A binder for this site on the iron superoxide dismutase of Cupriavidus metallidurans faces a mixed surface. Aromatic and aliphatic side chains lie among acids, arginines and histidines, and covering the nonpolar groups risks stripping water from polar neighbours that then need new partners. All structures and binding outcomes described here were predicted by computation, and none was measured.

Target sequence: MLYEMKPLGCEPAKLTGLSEKLIFSHYENNYGGAVKRLNAITATLAELDMATAPVFTLNGLKREELIATNSMILHEVYFDSLGDGGSLDGALKTAIERDFGSVERWQAEFTAMGKALGGGSGWVLLTYSPRDGRLVNQWASDHAHTLAGGTPVLALDMYEHSYHMDYGAKAAAYVDAFMQNIHWQRAATRFAAAVRD

Starting binder sequence: MTREEEARASIAEMARLLREIERVFEENAAEDPGVDRKGGMAPIRLAQTQVAEAEAGEADDVQIREGLAFLKFLLGLMEAQFRERRQ

Predicted complex (target, then binder):
């Protein structure tokens, strides 16, 4: 299977506190790199003889496949999370209020989780769990961590490449900038799709 | 240590791990004609590309850290597999 980069949906010039140079570099190099690596891994796996392939080959390549796949998907969610996309309202707001007690409580927790990952890489995800019918703020220390069955609605990228060009070591300021740039319409669309599934 | 010095040290460690991976594979494949050499080289070739990109300055700090983790994981798997054969 040949994966292709999803077009960048946000308008980088319209983001506050996240420069065009940072967004384009992140998109081209880190997201594009994940897609390219996933295609190389997929092509390599397709040529293996599964009857004879060594255990270290299968475990090594399947681990890297998972990491590259999740990197591709989470970067796509991250870029879709950014933009000039209105206010939190409707069904997503109702679900956040139900599941966290208030929008303010959700935001405080999500923001604190992002700041706590500063300097350590990883993701903070707003994830829908269909098993529980609930939203959760999901911690992820790398691309391999996922909530089984969960669907990400928002993704905050806490890998240093997401902020170092603009913020250096000041990850907390980056998190505040992310929170000001959330594209709520796309988040609501992702939530609606996740609930139907 | 500066961020640049840390990156250079990590890239050097990646290269060292790759050489060890190559050595471990070749020594064990030479002793066991049943080893699928094409299959065994597949992840090694991907690792070779990753190290070459890092040495050329085409990898950021995160890509270097992730590459280092992959090389450590791959070497550990290889050593465990070949240790079981000897036991």
């Amino acid at each position: 299977m040949l994966y292709e980069m999803k077009p960048l949906g946000c308008e980088p010039a319209k983001l506050t506190g996240l420069s065009e140079k940072l967004i384009f570099s992140h998109y081209e190099n880190n997201y594009g790199g994940a897609v390219k690596r996933l295609n190389a891994i997929t092509a390599t796996l397709a040529e293996l003889d599964m009857a004879t392939a060594p255990v270290f080959t299968l475990n090594g390549l399947k681990r890297e496949e998972l990491i590259a796949t999740n990197s591709m998907i989470l970067h796509e969610v991250y870029f879709d999370s950014l933009g000039d996309g209105g206010s939190l309202d409707g069904a997503l707001k109702t679900a956040i209020e139900r599941d966290f007690g208030s929008v303010e409580r959700w935001q405080a927790e999500f923001t604190a989780m992002g700041k706590a990952l500063g300097g350590g890489s990883g993701w903070v995800l707003l994830t829908y769990s269909p098993r529980d019918g609930r939203l959760v703020n999901q911690w992820a220390s790398d691309h391999a961590h996922t909530l089984a069955g969960g669907t990400p609605v928002l993704a905050l990228d806490m890998y240093e490449h997401s902020y170092h060009m603009d913020y250096g070591a000041k990850a907390a300021a980056y998190v505040d900038a992310f929170m000001q740039n959330i594209h709520w319409q796309r988040a609501a669309t992702r939530f609606a799709a996740a609930v139907r599934d | 240590m500066t961020r640049e010095e840390e990156a250079r040290a990590s890239i050097a460690e990646m290269a060292r791990l790759l050489r060890e991976i190559e050595r471990v594979f070749e020594e064990n494949a030479a002793e066991d004609p049943g080893v699928d050499r094409k299959g065994g080289m597949a992840p090694i070739r991907l690792a070779q590309t990753q190290v070459a990109e890092a040495e050329a300055g085409e990898a950021d700090d995160v890509q270097i850290r992730e590459g280092l983790a992959f090389l450590k994981f791959l070497l550990g798997l290889m050593e465990a597999q070949f240790r079981e054969r000897r036991q």

The starting minibinder had 87 residues and met the target with three helices. Its F25, P43, L74, L77, M78, Q81 and F82 surrounded target F56, while the early part of helix 3 faced target H143, Y159, E160 and H161. Each design was compared with the parent sequence, meaning the best one so far, from which it was made.

The Q50Y/V62D design was predicted to be beneficial. On binder helix 2, Q50 had only grazed target R37, whereas tyrosine lay against target R37 and E64 and hydrogen-bonded to the latter. On helix 3, aspartate kept valine's contacts with target Y159 and H161 and added hydrogen bonds to the H161 side chain and backbone. Either mutation could have supplied the gain, and both entered the parent sequence.

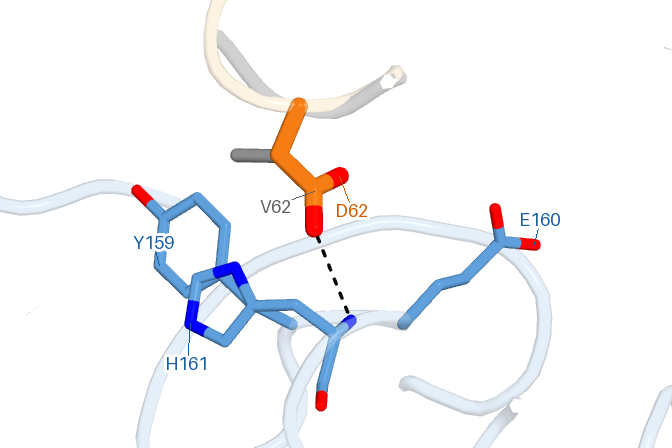
Binder V62D, with the old side chain in gray and the new in orange, is shown beside target Y159, E160 and H161 in blue. In every panel, a dashed line is a polar contact in that particular model; only those that persist from model to model count as bonds in the text.

With A42H, predicted affinity fell. The helix 2 alanine had sat at the edge of contact with target T44, L48, T57 and L61. Histidine reached T44 and L48, but neighbouring binder P43 lost target L61 and two salt bridges disappeared elsewhere. The larger ring may have shifted the helix, and alanine was retained.

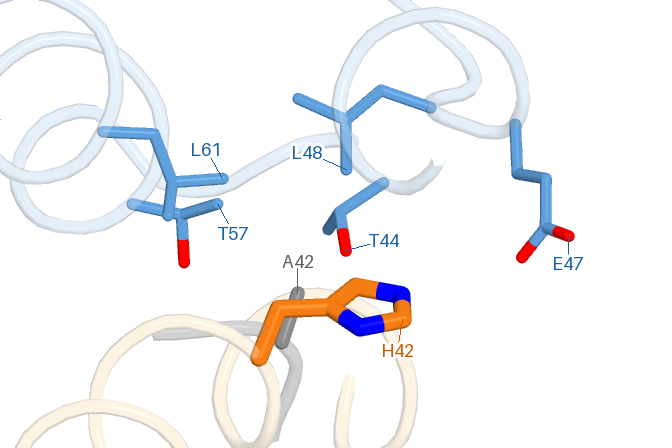
The A42H mutation is shown with target T44, E47, L48, T57 and L61.

Y50W was predicted to be neutral. Tryptophan still covered target R37 and E64 and also reached I41, but the hydrogen bond to E64 was lost, as were those from binder D62 to target H161. Extra nonpolar contact may have offset these losses. The parent sequence kept tyrosine.

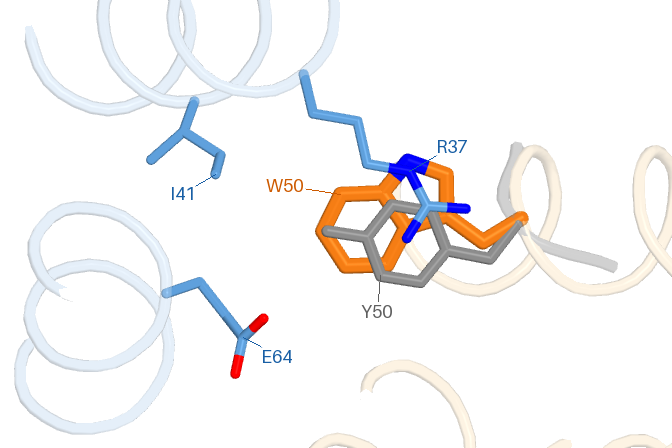
Binder Y50W appears beside target R37, I41 and E64.

The modelled interface deteriorated sharply with G40V/P43W, and the pair was discarded. In binder helix 2, G40 had skimmed target P54, F56 and T57, while P43 rested on F56, T57 and L61. The mutant could not be placed reliably, so its contacts are unknown. Crowding is plausible, since both mutations added bulk where the helix ran close to the target.

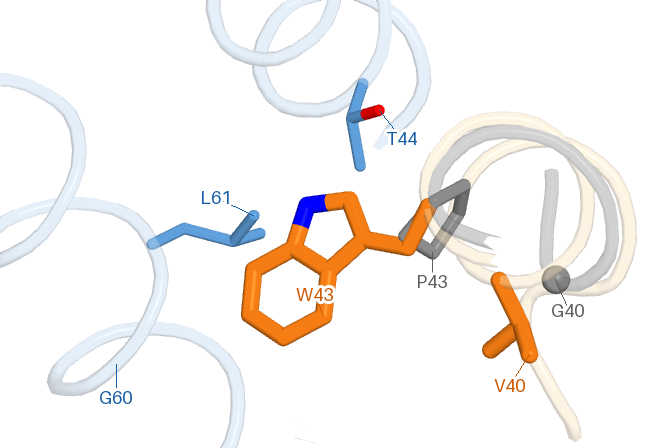
G40V/P43W is shown near target T44, G60 and L61, with the old binder superimposed on the new pose.

G40I/L77E was expected to reduce affinity and was not kept. Isoleucine made fuller contact with target F56 than glycine had, and the helix 3 glutamate stayed against F56 while replacing leucine's packing on target N59 with a hydrogen bond. Binder F25, however, lost F56. Bulk at position 40 or a charge beside the aromatic ring could have disturbed this cluster.

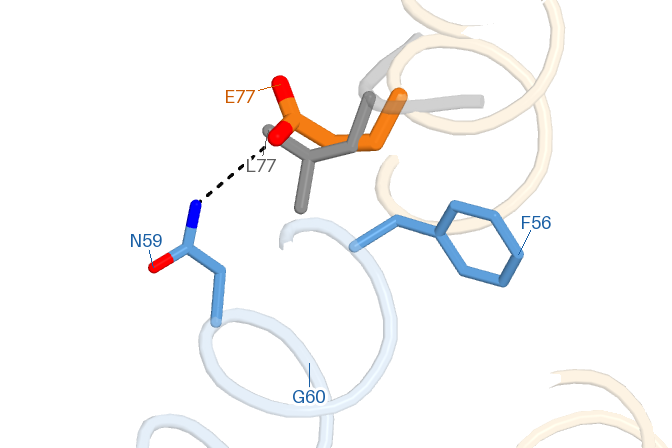
Target F56, N59 and G60 are drawn around binder L77E.

Predicted affinity fell steeply with A42H/Y50N, leaving the parent sequence unchanged. Histidine again met target T44 and L48. Asparagine hydrogen-bonded to target R37 but gave up tyrosine's packing and its bond to target E64. Because this design fared worse than A42H alone, losing the aromatic ring probably carried a cost of its own.

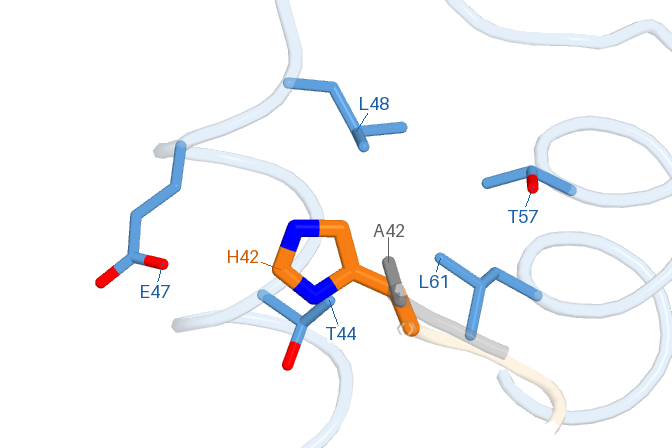
The A42H mutation of this pair is shown against target T44, E47, L48, T57 and L61.

F70N/M78E was predicted to be strongly deleterious and was set aside. On binder helix 3, F70 had covered target G60 and E64, and M78 had touched target F56. No dependable binding arrangement emerged for the mutant. Making both positions polar probably removed useful hydrophobic burial, although their separate effects could not be distinguished.

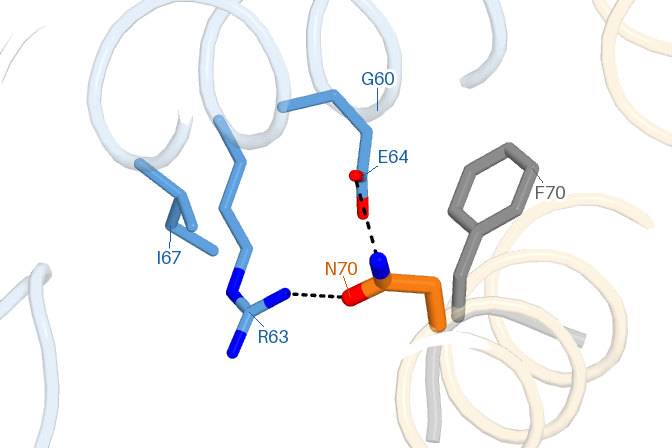
Binder F70N is drawn with target G60, R63, E64 and I67.

For P43H/M78V, the modelled interface deteriorated greatly, and neither mutation was kept. Histidine retained proline's target partners and added G60, while valine, like methionine, touched target F56. Farther along helix 2, however, binder L46 lost target I41 and E64, and binder Y50 no longer lay against E64. Preserving local contacts may thus have come at the expense of the helix's overall fit.

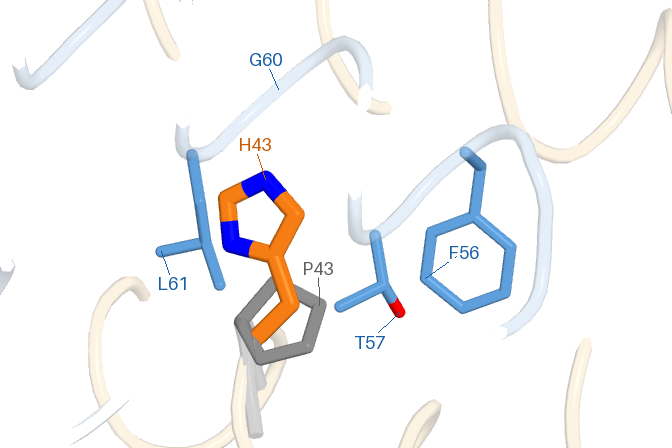
P43H is shown among target F56, T57, G60 and L61.

The single mutation L74Y was expected to reduce affinity severely. The helix 3 leucine had contacted target F56, and tyrosine reached both F56 and G60. In turn, binder P43 lost F56 and binder F73 lost G60, suggesting that the larger side chain displaced its own neighbours. Leucine stayed.

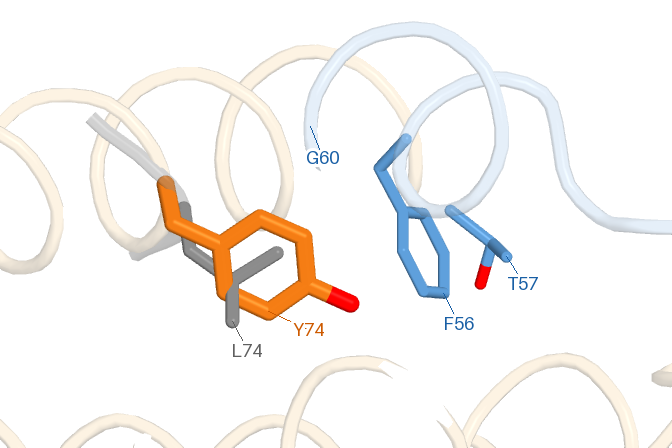
Binder L74Y appears with target F56, T57 and G60.

With D62W/Q63N, predicted affinity fell, so the parent sequence stood. Tryptophan spread across target I67, H143, Y159 and H161 but lacked aspartate's hydrogen bonds to H161. Next to it on helix 3, asparagine engaged target R37, which glutamine had only brushed. The broader contact apparently did not repay the lost polar pairing, though either mutation could have been responsible.

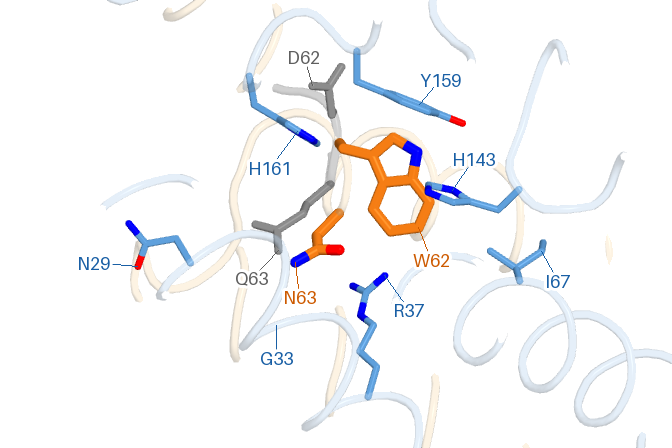
D62W/Q63N is shown with target N29, G33, R37, I67, H143, Y159 and H161.

The G39Q/D62L design was predicted to be deleterious and was dropped. Glutamine on helix 2 preserved glycine's backbone hydrogen bond to target T57 and added contacts with target L48, D49, T52 and A53. Leucine touched target H143, Y159 and H161 without aspartate's hydrogen bonds. This fits a preference for aspartate at binder position 62, but G39Q may also have contributed.

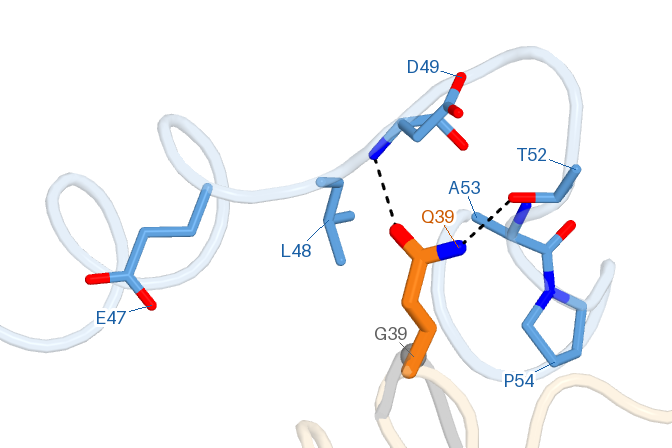
Binder G39Q is drawn beside target E47, L48, D49, T52, A53 and P54.

Predicted affinity rose with Q63D, which joined the parent sequence. Glutamine had lightly touched target N29, G33 and R37, and aspartate scarcely reached target N30, so direct contacts do not explain the gain. The effect may have been indirect, since binder D62 gained a hydrogen bond to the target E160 backbone and binder E66 gained one to target Y159.

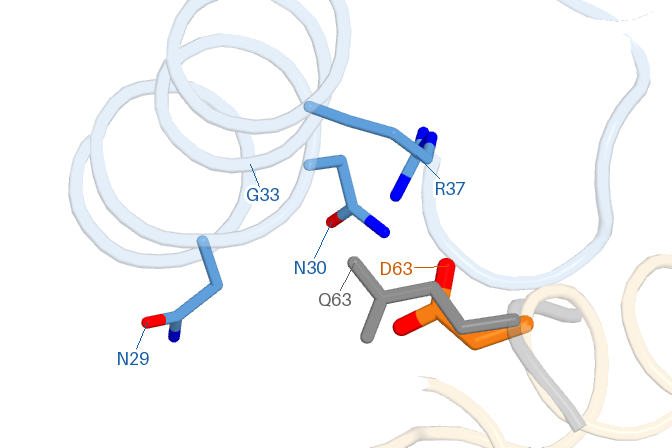
Target N29, N30, G33 and R37 are shown near binder Q63D.

D63Q/Q81F left predicted affinity about the same and was not adopted. The restored glutamine contacted target R37. Late in helix 3, phenylalanine exchanged Q81's hydrogen bonds to the target V55 and F56 backbone for packing across P54, V55 and F56. Since D63Q undid a favorable mutation, Q81F may have supplied a compensating benefit.

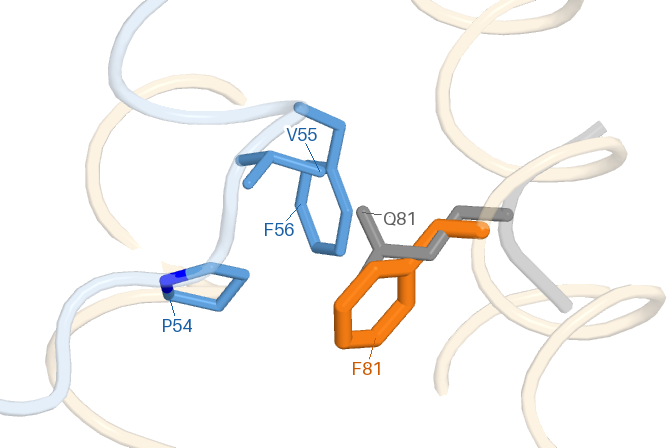
Binder Q81F is shown against target P54, V55 and F56.

R3S/F70I was expected to reduce affinity, and both original residues were retained. On helix 1, arginine had lain against target H164 and hydrogen-bonded to it, whereas serine found no consistent partner. Isoleucine kept target E64 but lost G60, where the absence of a side chain may suit a flat ring. Either loss could account for the result.

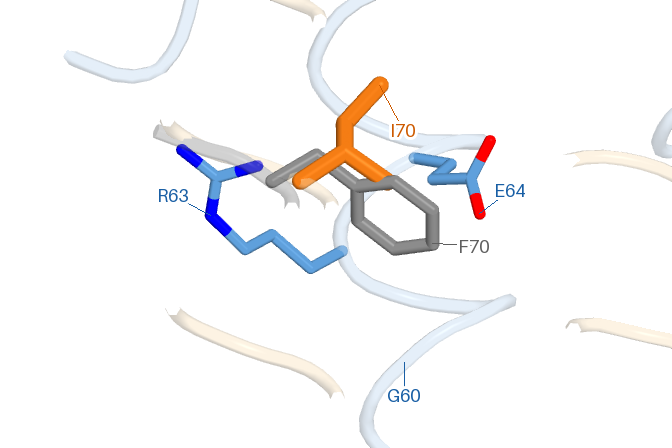
The F70I mutation appears with target G60, R63 and E64.

The modelled interface deteriorated severely with P43D/Y50Q, which was rejected. The prediction gave no trustworthy placement of the binder. Aspartate put a charge where proline had met target F56, T57 and L61, and glutamine removed the ring that had covered target R37 and E64. Both could have loosened helix 2.

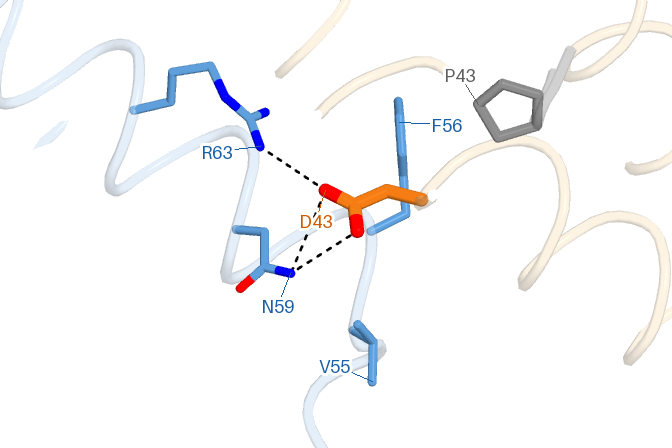
P43D is shown near target V55, F56, N59 and R63, with the old binder overlaid on the new pose.

D61L/Q81F was expected to enhance affinity, and this design became the parent sequence. Binder D61, on helix 3, had sat near the like charge of target E160, while leucine made no persistent target contact and may simply have relieved repulsion. Phenylalanine again covered target P54, V55 and F56. Elsewhere, binder D63 gained a salt bridge to target R37, and binder L74 eased away from F56. Both mutations may have helped.

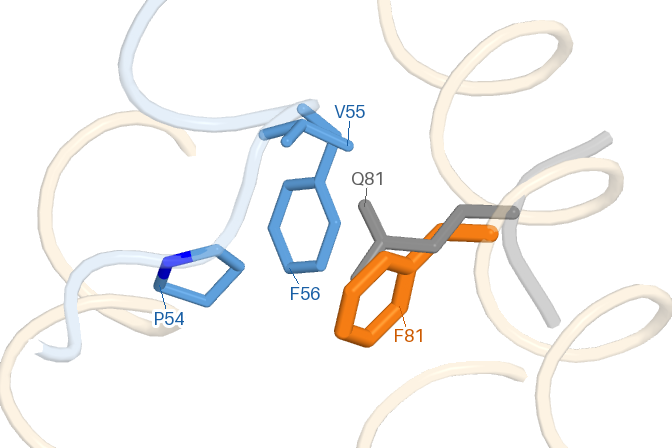
Target P54, V55 and F56 are drawn beside the Q81F mutation of this pair.

E66H was predicted to be neutral, so glutamate remained. On helix 3 it had hydrogen-bonded to target H143 and Y159, whereas histidine bonded to target E64 and leaned on I67. One set of interactions appears to have substituted for the other.

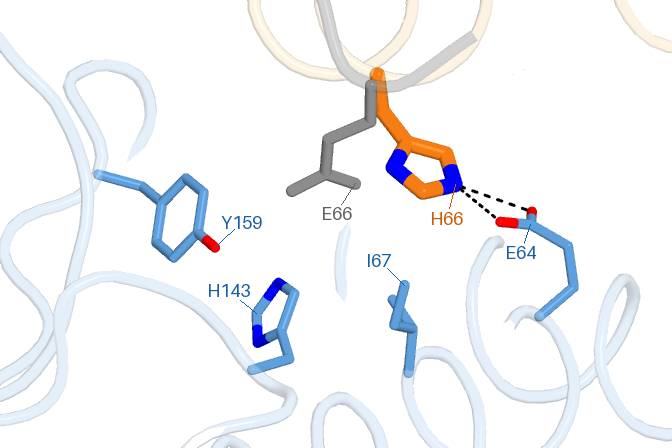
Binder E66H is shown among target E64, I67, H143 and Y159.

With D36N, predicted affinity was essentially unchanged, and the mutation was not carried forward. In this binder loop, both side chains touched target T52 and hydrogen-bonded to it, suggesting that the contact did not need a charge. The salt bridge from binder D63 to target R37 disappeared without evident cost.

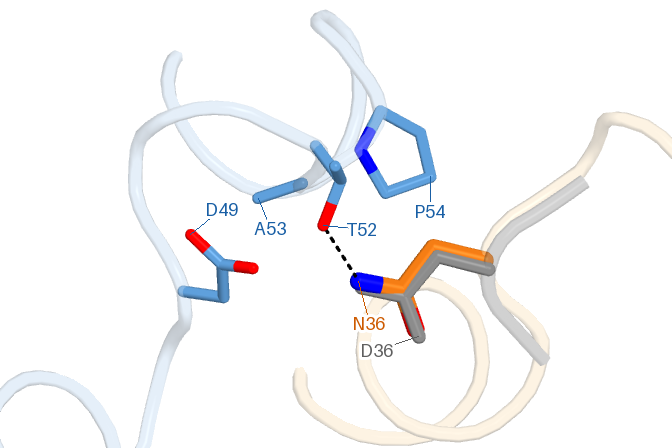
D36N appears beside target D49, T52, A53 and P54.

L74W/L77I was predicted to be deleterious and was not kept. Tryptophan pressed against target F56, which L74 now only grazed, and hydrogen-bonded to its backbone. Isoleucine preserved L77's contacts with target F56 and N59. As with L74Y, binder P43 lost F56, which suggests crowding from position 74, although a cost from L77I cannot be excluded.

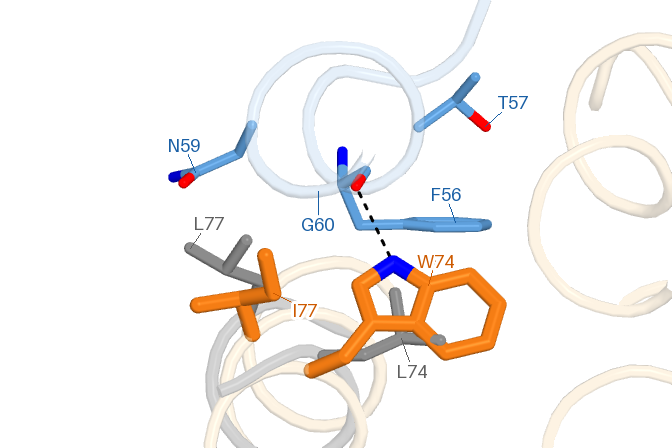
Binder L74W/L77I is drawn with target F56, T57, N59 and G60.

The best design overall carried Q50Y/D61L/V62D/Q63D/Q81F. Its interface was modelled with confidence, and its predicted binding was far better than that of the starting sequence.

Final binder sequence: MTREEEARASIAEMARLLREIERVFEENAAEDPGVDRKGGMAPIRLAQTYVAEAEAGEADLDDIREGLAFLKFLLGLMEAFFRERRQ

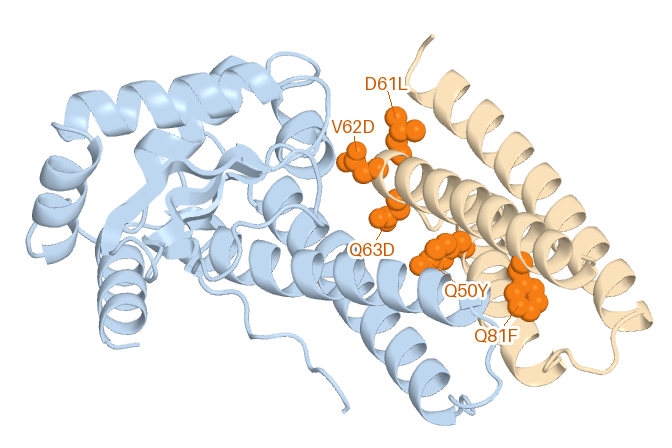
The whole final complex is shown with the target in pale blue, the binder in pale orange and the side chains that differ from the start as orange spheres.

The predictions favor a close-fitting, nonpolar enclosure for target F56, built from binder F25, P43, L77, M78, F81 and F82, with leucine nearby at 74. They also favor aromatic side chains along the adjoining target helices: phenylalanine at binder position 70 over target G60 and E64, and tyrosine or tryptophan at 50 against target R37 and E64.

At the polar end of the site, the preferred binder has aspartate at 62 to hydrogen-bond with target H161, aspartate at 63, and an uncharged residue at 61, while its R3 and R65 pair with target E160. Binder positions 36 and 66 each tolerated another hydrogen-bonding side chain.

The predictions argue against added bulk at binder positions 42 and 74. On the less certain evidence of paired mutations, they also disfavor enlarging G40, replacing P43, putting polar residues at 70, 77 or 78, and placing a hydrophobic residue at 62. Larger side chains often gained contacts while their neighbours lost them, so a mutation here is best judged by how the whole modelled interface fits.